# Mutating a nanobody against a bacterial succinyl-transferase hexapeptide repeat

The target was the hexapeptide repeat of a bacterial succinyl-transferase.

Target sequence: MFHEAEPGCHKADHGIKYKVSHTGRNIHIGKNVFINSGCSFQDQGGIYIGDNTLIGHRVVLATLDHDLNPYDRHLLCAPIHIGNRVWIGAGAIITRGVTIGDGAVIAAGAVVTKDVEENTIVGGVPAKFIKKIENVEPIEKK

Starting nanobody, numbered sequentially rather than by an antibody scheme: DVQLQASGGGSVQAGGSLRLSCVASQNISSKYTPGWYRQVPGSQRERVALIYKDYISYAGSVEGRFTISRDNAKNSIYLQMNNLKPEDSAVYYCRATGDIPYWGQGTQVTVSS

Backbone model:
């Protein structure tokens, strides 16, 4: 069991009203990001979350793992980059070095071990492509 | 330690373009997430663009207008800023983050209406 960082919900949900910006020194959060309660952010490799991204309950971002050789098991470290307008479903796990493109959706409970293309939905264990999101248009603010 | 030197700021009318450059004292392509931040007085520094492997991240406010690029042979990153708006006026900083951030000196960008 590991506990590296437990950022709270920035928009006050389920008993969390305090803004959580950087519980570890290597978490980088953009503007208008909503992170729900109970998340575990292991930030040693660097965690980057883009603008207008929504993160559900109990999401794990794990920037460390170990070499697979059982006689070695040395620590491996790489950042997780989450883009703009991403939706990460509750209980999802994002592993070391993964990049998640803008507008992607990570289904609840998915275990993401490979990079996710922009504007796609992935799900399952391990997460696999489900569909491309269509009709994505920027909203002009006037 | 990584030393970063930013240049290319200046004044331009709205709709214009500028290109920022940042030269690092050592290779920043494999162990670092290099990028650009900006700061208006009285505000926190905000992300403009980052690059990691083949992944590029932009702040929503600059998507489609700014382009980050790099030249690994010159230990340099660049920010092409097109269709500039008055709200893009700020001090722009290059940064390279590994386990800790290294910051360059800022370069002022001023966009007039």
């Amino acid at each position: 069991m590991f506990h590296e960082a437990e950022p709270g919900c920035h928009k006050a949900d389920h008993g969390i009203k305090y803004k959580v910006s950087h519980t570890g020194r290597n978490i980088h959060i953009g503007k208008n990001v909503f992170i729900n309660s109970g998340c575990s952010f292991q930030d040693q490799g660097g965690i980057y979350i883009g603008d207008n991204t929504l993160i559900g309950h109990r999401v794990v971002l794990a920037t460390l793992d170990h070499d697979l050789n059982p006689y070695d098991r040395h620590l491996l470290c790489a950042p997780i980059h989450i883009g703009n307008r991403v939706w990460i479903g509750a209980g999802a796990i994002i592993t070391r070095g993964v990049t998640i493109g803008d507008g992607a959706v990570i289904a609840a409970g998915a275990v993401v071990t490979k990079d996710v293309e922009e504007n796609t939905i992935v799900g399952g264990v391990p997460a696999k492509f489900i569909k491309k999101i269509e009709n994505v248009e920027p909203i002009e603010k006037k | 330690d990584v030393q970063l030197q930013a240049s290319g700021g200046g004044s331009v009318q709205a709709g214009g373009s500028l290109r920022l450059s940042c030269v690092a004292s050592q290779n920043i392509s494999s162990k670092y997430t290099p990028g650009w931040y900006r700061q208006v007085p009285g505000s926190q520094r905000e992300r403009v663009a980052l690059i990691y492997k083949d992944y590029i991240s932009y702040a929503g406010s600059v998507e489609g207008r700014f382009t980050i690029s790099r030249d690994n042979a010159k230990n340099s990153i660049y920010l092409q800023m097109n269709n500039l708006k008055p709200e893009d006026s700020a001090v722009y900083y290059c940064r390279a983050t590994g386990d800790i951030p290294y910051w360059g000196q800022g370069t002022q960008v001023t966009v007039s209406s």

All structures and binding effects here were computed, so experiments might show something different.

## 1. P34->M/Y55->H

The first mutant tried P34->M/Y55->H, and predicted binding dropped sharply. In the starting nanobody, Y55 in CDR2 lay against target H81 and T99 and hydrogen bonded to the backbone of target G83, while P34 in CDR1 had no consistent contact.

The mutant could not be placed reliably on the target. Histidine is shorter than tyrosine and may have failed to reach that backbone, although this pair alone could not assign blame. The starting design remained the current lead.

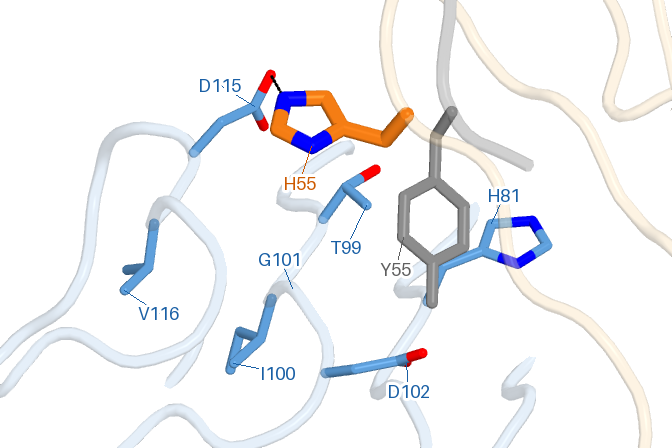
Y55->H, with the old side chain in gray, the new one in orange, and target residues including H81, T99 and I100 in blue. Dashes in these pictures mark polar contacts in a single prediction; the description keeps to bonds found in a majority of the models.

## 2. G98->N

With G98->N in the binder, the complex was expected to be much less stable. G98 in CDR3 had only grazed target N26, and the asparagine mutant had no trustworthy binding position. So faint a contact hardly explained the loss. Possibly the loop needed glycine's backbone freedom or small size, and G98 was kept.

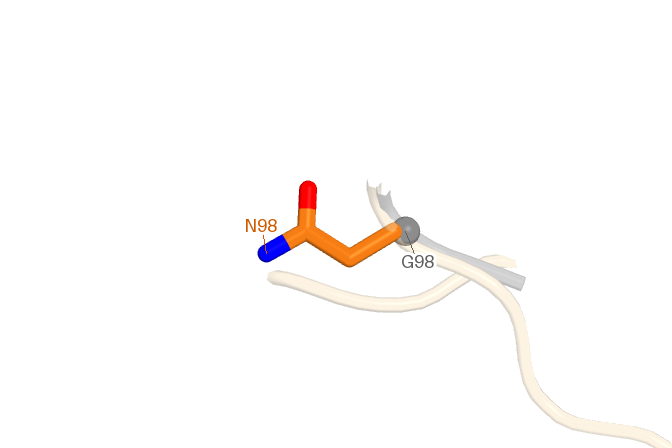
G98->N overlaid on the earlier design's pose, with no target residue near enough to draw.

## 3. Y55->M/R95->M

Next came Y55->M/R95->M, which badly hurt modelled binding. Methionine at binder position 55 lacked both the ring that had rested on target H81 and T99 and a hydroxyl to offer the G83 backbone. R95 in CDR3 had only brushed target H28 and Y48.

No dependable complex emerged, and the pair was discarded. The tyrosine had more to lose and seemed the likelier cause, but the mutations were not tested separately.

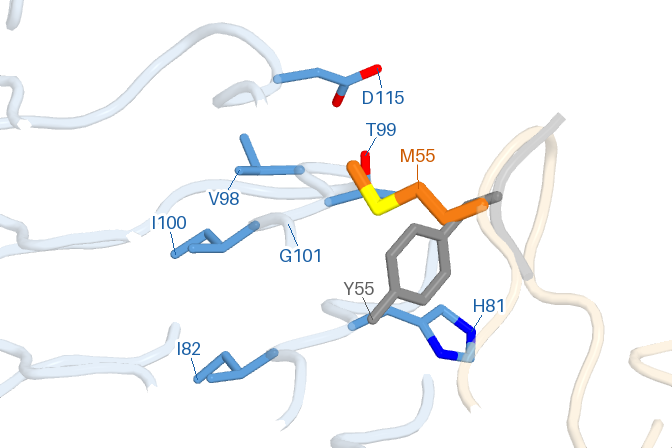
Y55->M superimposed on the earlier pose, near target H81, I82, T99 and I100.

## 4. T97->V

For predicted binding, T97->V was detrimental. T97 in CDR3 had sat just within reach of target N26, H28 and Y48, and with valine the binder's placement became uncertain. Valine has roughly threonine's shape but carries a methyl in place of the hydroxyl, which suggested that these polar target side chains preferred a polar neighbor. The current lead did not change.

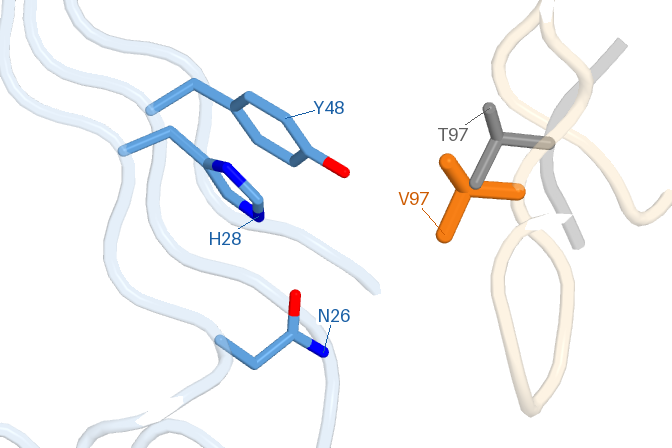
T97->V beside target N26, H28 and Y48.

## 5. T97->N

This mutant tried T97->N, and computed binding rose. Where threonine had made only glancing contact, asparagine hydrogen bonded to target N26, H28 and Y48. Its amide reaches farther and can both donate and accept hydrogen bonds, which probably suited this polar cluster.

In CDR2, binder Y55 lost its bond to the target G83 backbone but gained packing against G101 and a hydrogen bond to D102. This mutant became the current lead.

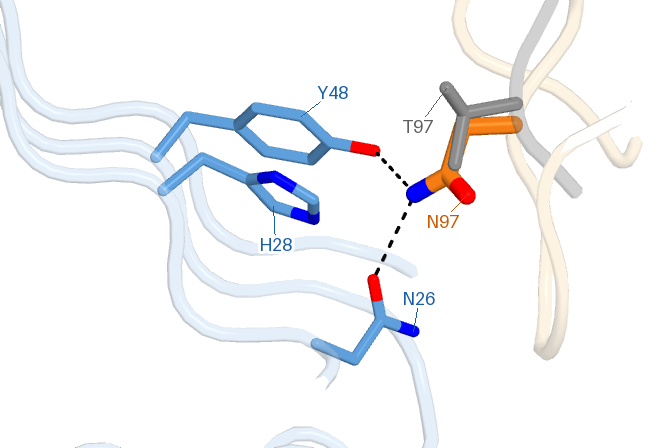
T97->N with target N26, H28 and Y48 around it.

## 6. P34->M/P101->E

Once the binder acquired P34->M/P101->E, the complex was predicted to be more stable. Neither position 34 in CDR1 nor position 101 in CDR3 held a lasting contact with the target, before or after. Elsewhere, binder Y55 recovered its bond to the target G83 backbone and stopped leaning on G101. Binder K53 lost a hydrogen bond to the target G97 backbone and a salt bridge with D115.

These contacts did not explain the gain. Replacing prolines may have let the backbone settle differently, but neither mutation could be credited alone. Both joined N97 in the current lead. That M34 was tolerated here also pointed toward Y55->H as the trouble in mutant 1.

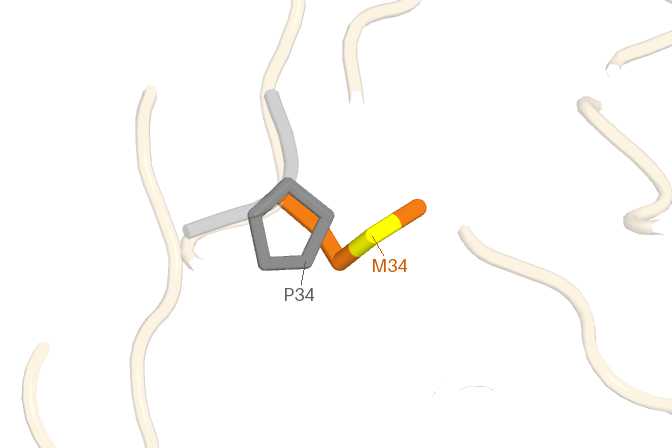
P34->M, with no target residue close enough to be shown.

## 7. T33->L/L50->Y

The next pair was T33->L/L50->Y, and it severely weakened predicted binding. T33 in CDR1 had nestled against target Y48 and H81 and hydrogen bonded to H81, while L50 in CDR2 had pressed on the same Y48.

The mutant gave no reliable bound arrangement and was dropped. Leucine has no hydroxyl to offer a histidine, and both replacements were larger, so a lost bond, crowding around target Y48, or both could have been responsible.

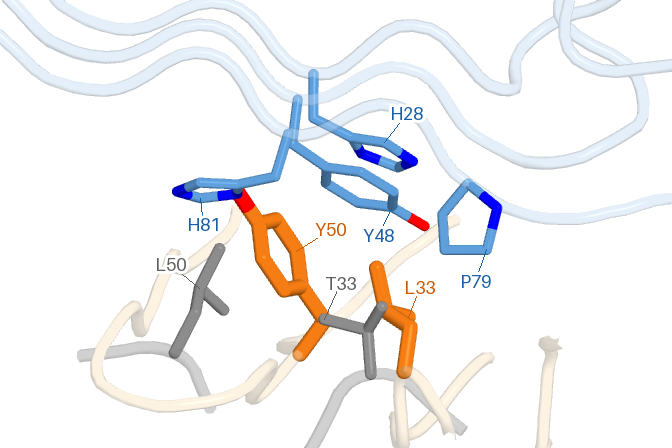
T33->L/L50->Y near target H28, Y48, P79 and H81.

## 8. A59->L

In terms of modelled affinity, A59->L was unfavorable. A59 in CDR2 had lightly touched target D51, whereas leucine found no steady partner. Binder E46 lost its salt bridge with target K31, and binder R47 lost both its salt bridge with D51 and its hydrogen bond to N84.

In exchange, binder Y52 met target G97, and binder K53 regained its links to G97 and D115. The framework's polar contacts apparently mattered more than these gains, and alanine stayed.

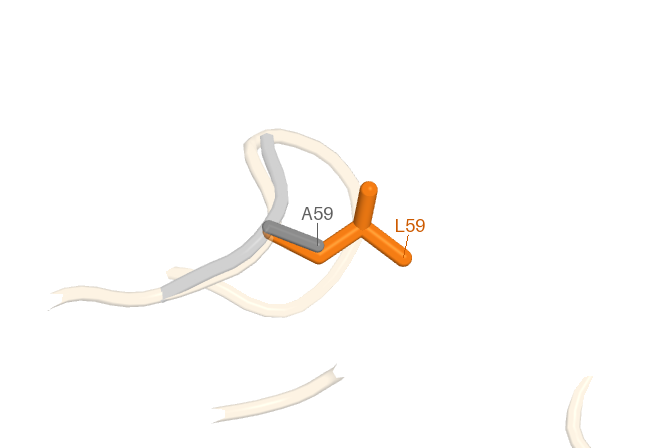
A59->L with the old binder laid onto the new pose, and no target residue within drawing range.

## 9. L50->R/Y55->H

When L50->R/Y55->H was tried, predicted binding fell steeply. In the current lead, these CDR2 residues covered target Y48 (from L50) and H81 and T99 (from Y55), with the tyrosine also bonding to the G83 backbone.

No convincing pose remained to inspect. Arginine would have brought a long, charged chain into a hydrophobic contact, and histidine would have shortened the reach of position 55. Either might have done the damage, and neither was kept.

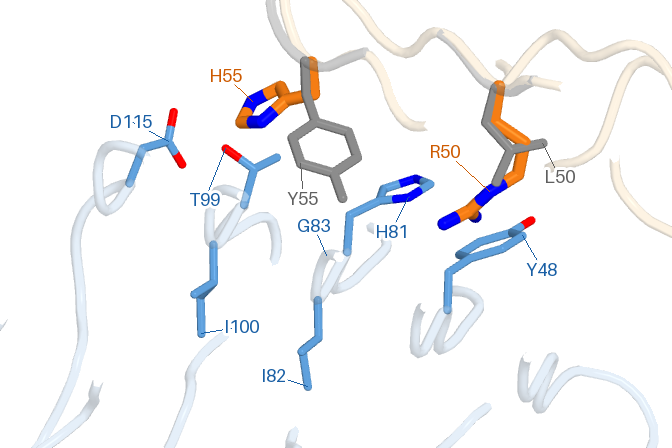
L50->R/Y55->H overlaid on the earlier pose, with target residues including Y48, H81, G83 and T99.

## 10. Y58->L

For computed binding, Y58->L was essentially neutral. This CDR2 residue hydrogen bonded to target N84 through its own backbone, and leucine preserved that bond. A main-chain contact can survive a change of side chain, which likely explained the tolerance. With no clear gain, the current lead retained Y58.

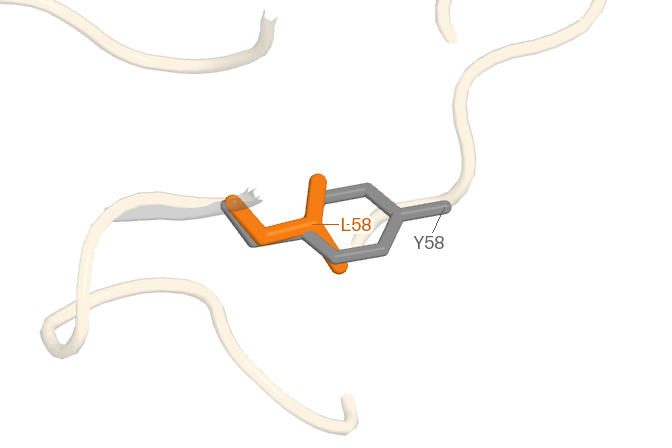
Y58->L, with no target residue lying close enough to appear.

## 11. R95->S

With R95->S added, the complex was expected to be more stable. The CDR3 arginine had only skimmed target H28 and Y48, and serine made no persistent contact. Binder E63 picked up a hydrogen bond to target N84, while the backbone of binder G98 lost one to target N26.

That trade did not clearly account for the improvement. Removing a bulky, charged side chain with no salt-bridge partner on the target may have eased the fit. S95 was carried forward in the current lead, alongside M34, N97 and E101.

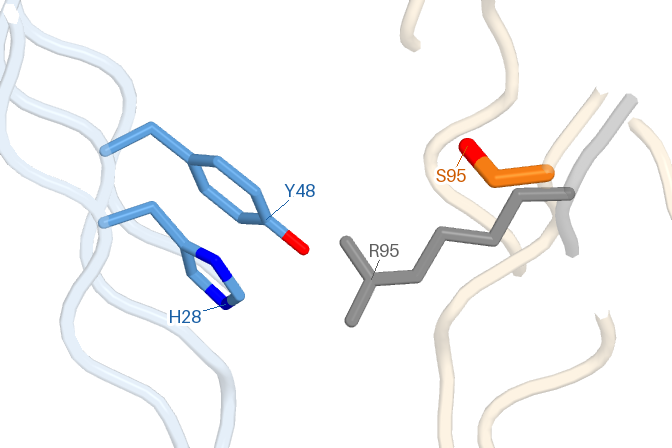
R95->S next to target H28 and Y48.

## 12. Y52->F/Y55->I

Then came Y52->F/Y55->I, which greatly reduced predicted affinity. In CDR2, F52 kept the tyrosine's packing against target P79, H81 and T99 and added G97. I55 still lay against H81 and T99, but the hydrogen bonds Y55 had made to the target backbone at G83 and I100 disappeared.

The binder also shifted. Its G98 formed a backbone bond to target N26, and its D99 paired backbones with target Q44 and touched C77. Meanwhile, binder E46 and R47 lost their links to target K31, D51 and N84. Hydrophobic packing alone seemed unable to hold the original orientation, though the two mutations' effects could not be separated. Both tyrosines stayed.

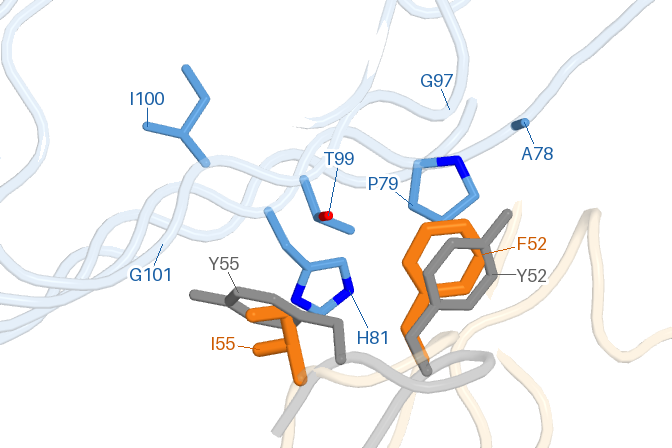
Y52->F/Y55->I among target residues including P79, H81, G97, T99 and I100.

## 13. L50->F/Y52->R

This mutant tried L50->F/Y52->R, and modelled binding dropped far below that of the current lead. Binder L50 had rested on target Y48, and binder Y52 had spread across P79, H81 and T99.

The mutant had no well-defined position on the target and was set aside. Phenylalanine may have been too bulky for leucine's place, or flexible, charged arginine a poor substitute for an aromatic ring.

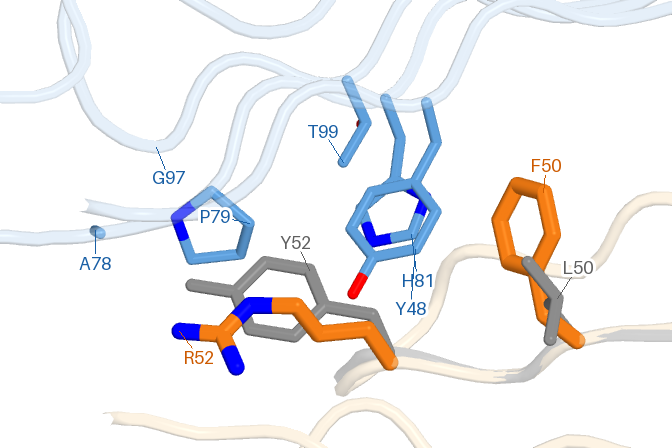
L50->F/Y52->R laid onto the earlier pose, near target Y48, P79, H81 and T99.

## 14. L50->Q/Y52->L

Given L50->Q/Y52->L, the complex was predicted to be far less stable. The same CDR2 contacts were at stake, and again the binding geometry was unresolved. Glutamine would have presented a polar amide to the ring of target Y48, while leucine offered less flat surface for P79, H81 and T99. Either change could have weakened the packing, and the current lead stood.

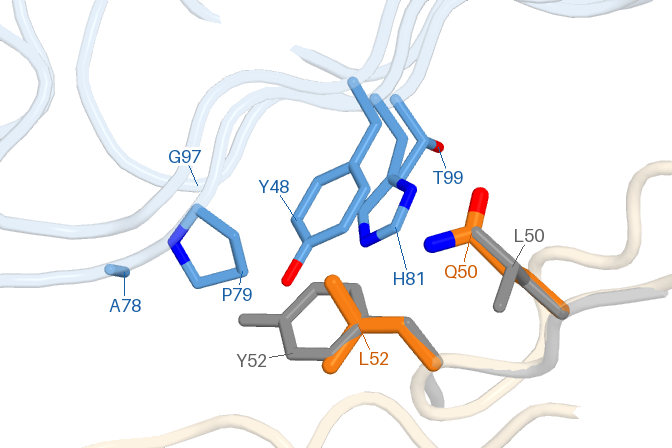
L50->Q/Y52->L superimposed on the earlier pose, beside target Y48, P79, H81 and T99.

## 15. L50->P

For predicted binding, L50->P was strongly detrimental. Proline gave up leucine's contact with target Y48 and only just reached H81. The binder moved, and its E63 lost the hydrogen bond to target N84.

This single mutation showed that position 50 was sensitive in its own right. Because proline also constrains the backbone and removes its NH, distortion may have contributed along with the lost packing. The mutation was not kept.

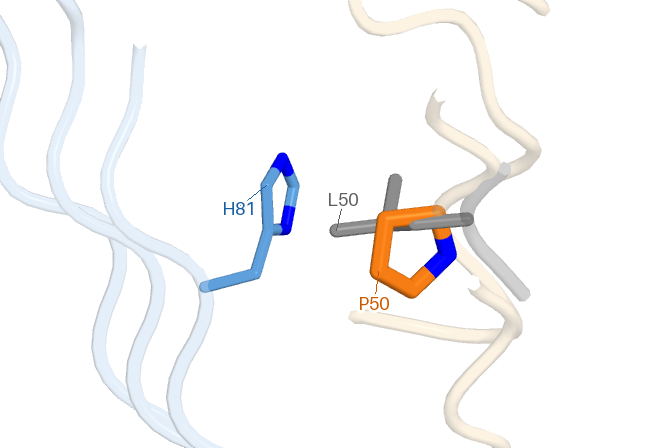
L50->P near target H81, with the old binder laid onto the new pose.

## The best design and what the predictions favored

The best design was mutant 11, carrying P34->M/R95->S/T97->N/P101->E. It was predicted to bind far better than the starting nanobody, with a confidently modelled interface.

Final sequence: DVQLQASGGGSVQAGGSLRLSCVASQNISSKYTMGWYRQVPGSQRERVALIYKDYISYAGSVEGRFTISRDNAKNSIYLQMNNLKPEDSAVYYCSANGDIEYWGQGTQVTVSS

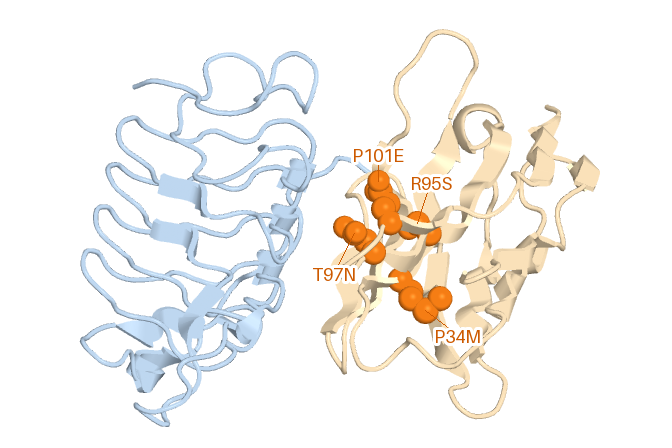
The whole final complex, with the target in pale blue, the binder in pale orange, and side chains that differ from the start as orange spheres.

The predictions favored a binder that covered target Y48, P79, H81 and T99. That job fell to a small, hydrogen-bonding threonine at binder position 33, a leucine at 50 and tyrosines at 52 and 55, with Y55 also bonding to the target backbone at G83 and I100. Every mutant that altered this group fared far worse, although most carried two mutations.

Polar contacts surrounded that patch. Binder E46, R47, K53 and E63 formed salt bridges with target K31, D51, D115 and R85, respectively, and the backbones of binder Y58 and G60 bonded to target N84 and D51. In CDR3, the predictions preferred asparagine at 97, bonded in the final design to target N26 and Y48, and a small serine over arginine at 95. They also favored M34 and E101 as a pair, for reasons the contacts did not reveal.

Position 58 tolerated leucine, but the predictions argued against a nonpolar side chain at 97, extra bulk at 59 or 98, and any disturbance of the threonine, leucine and tyrosines that covered target Y48 and H81.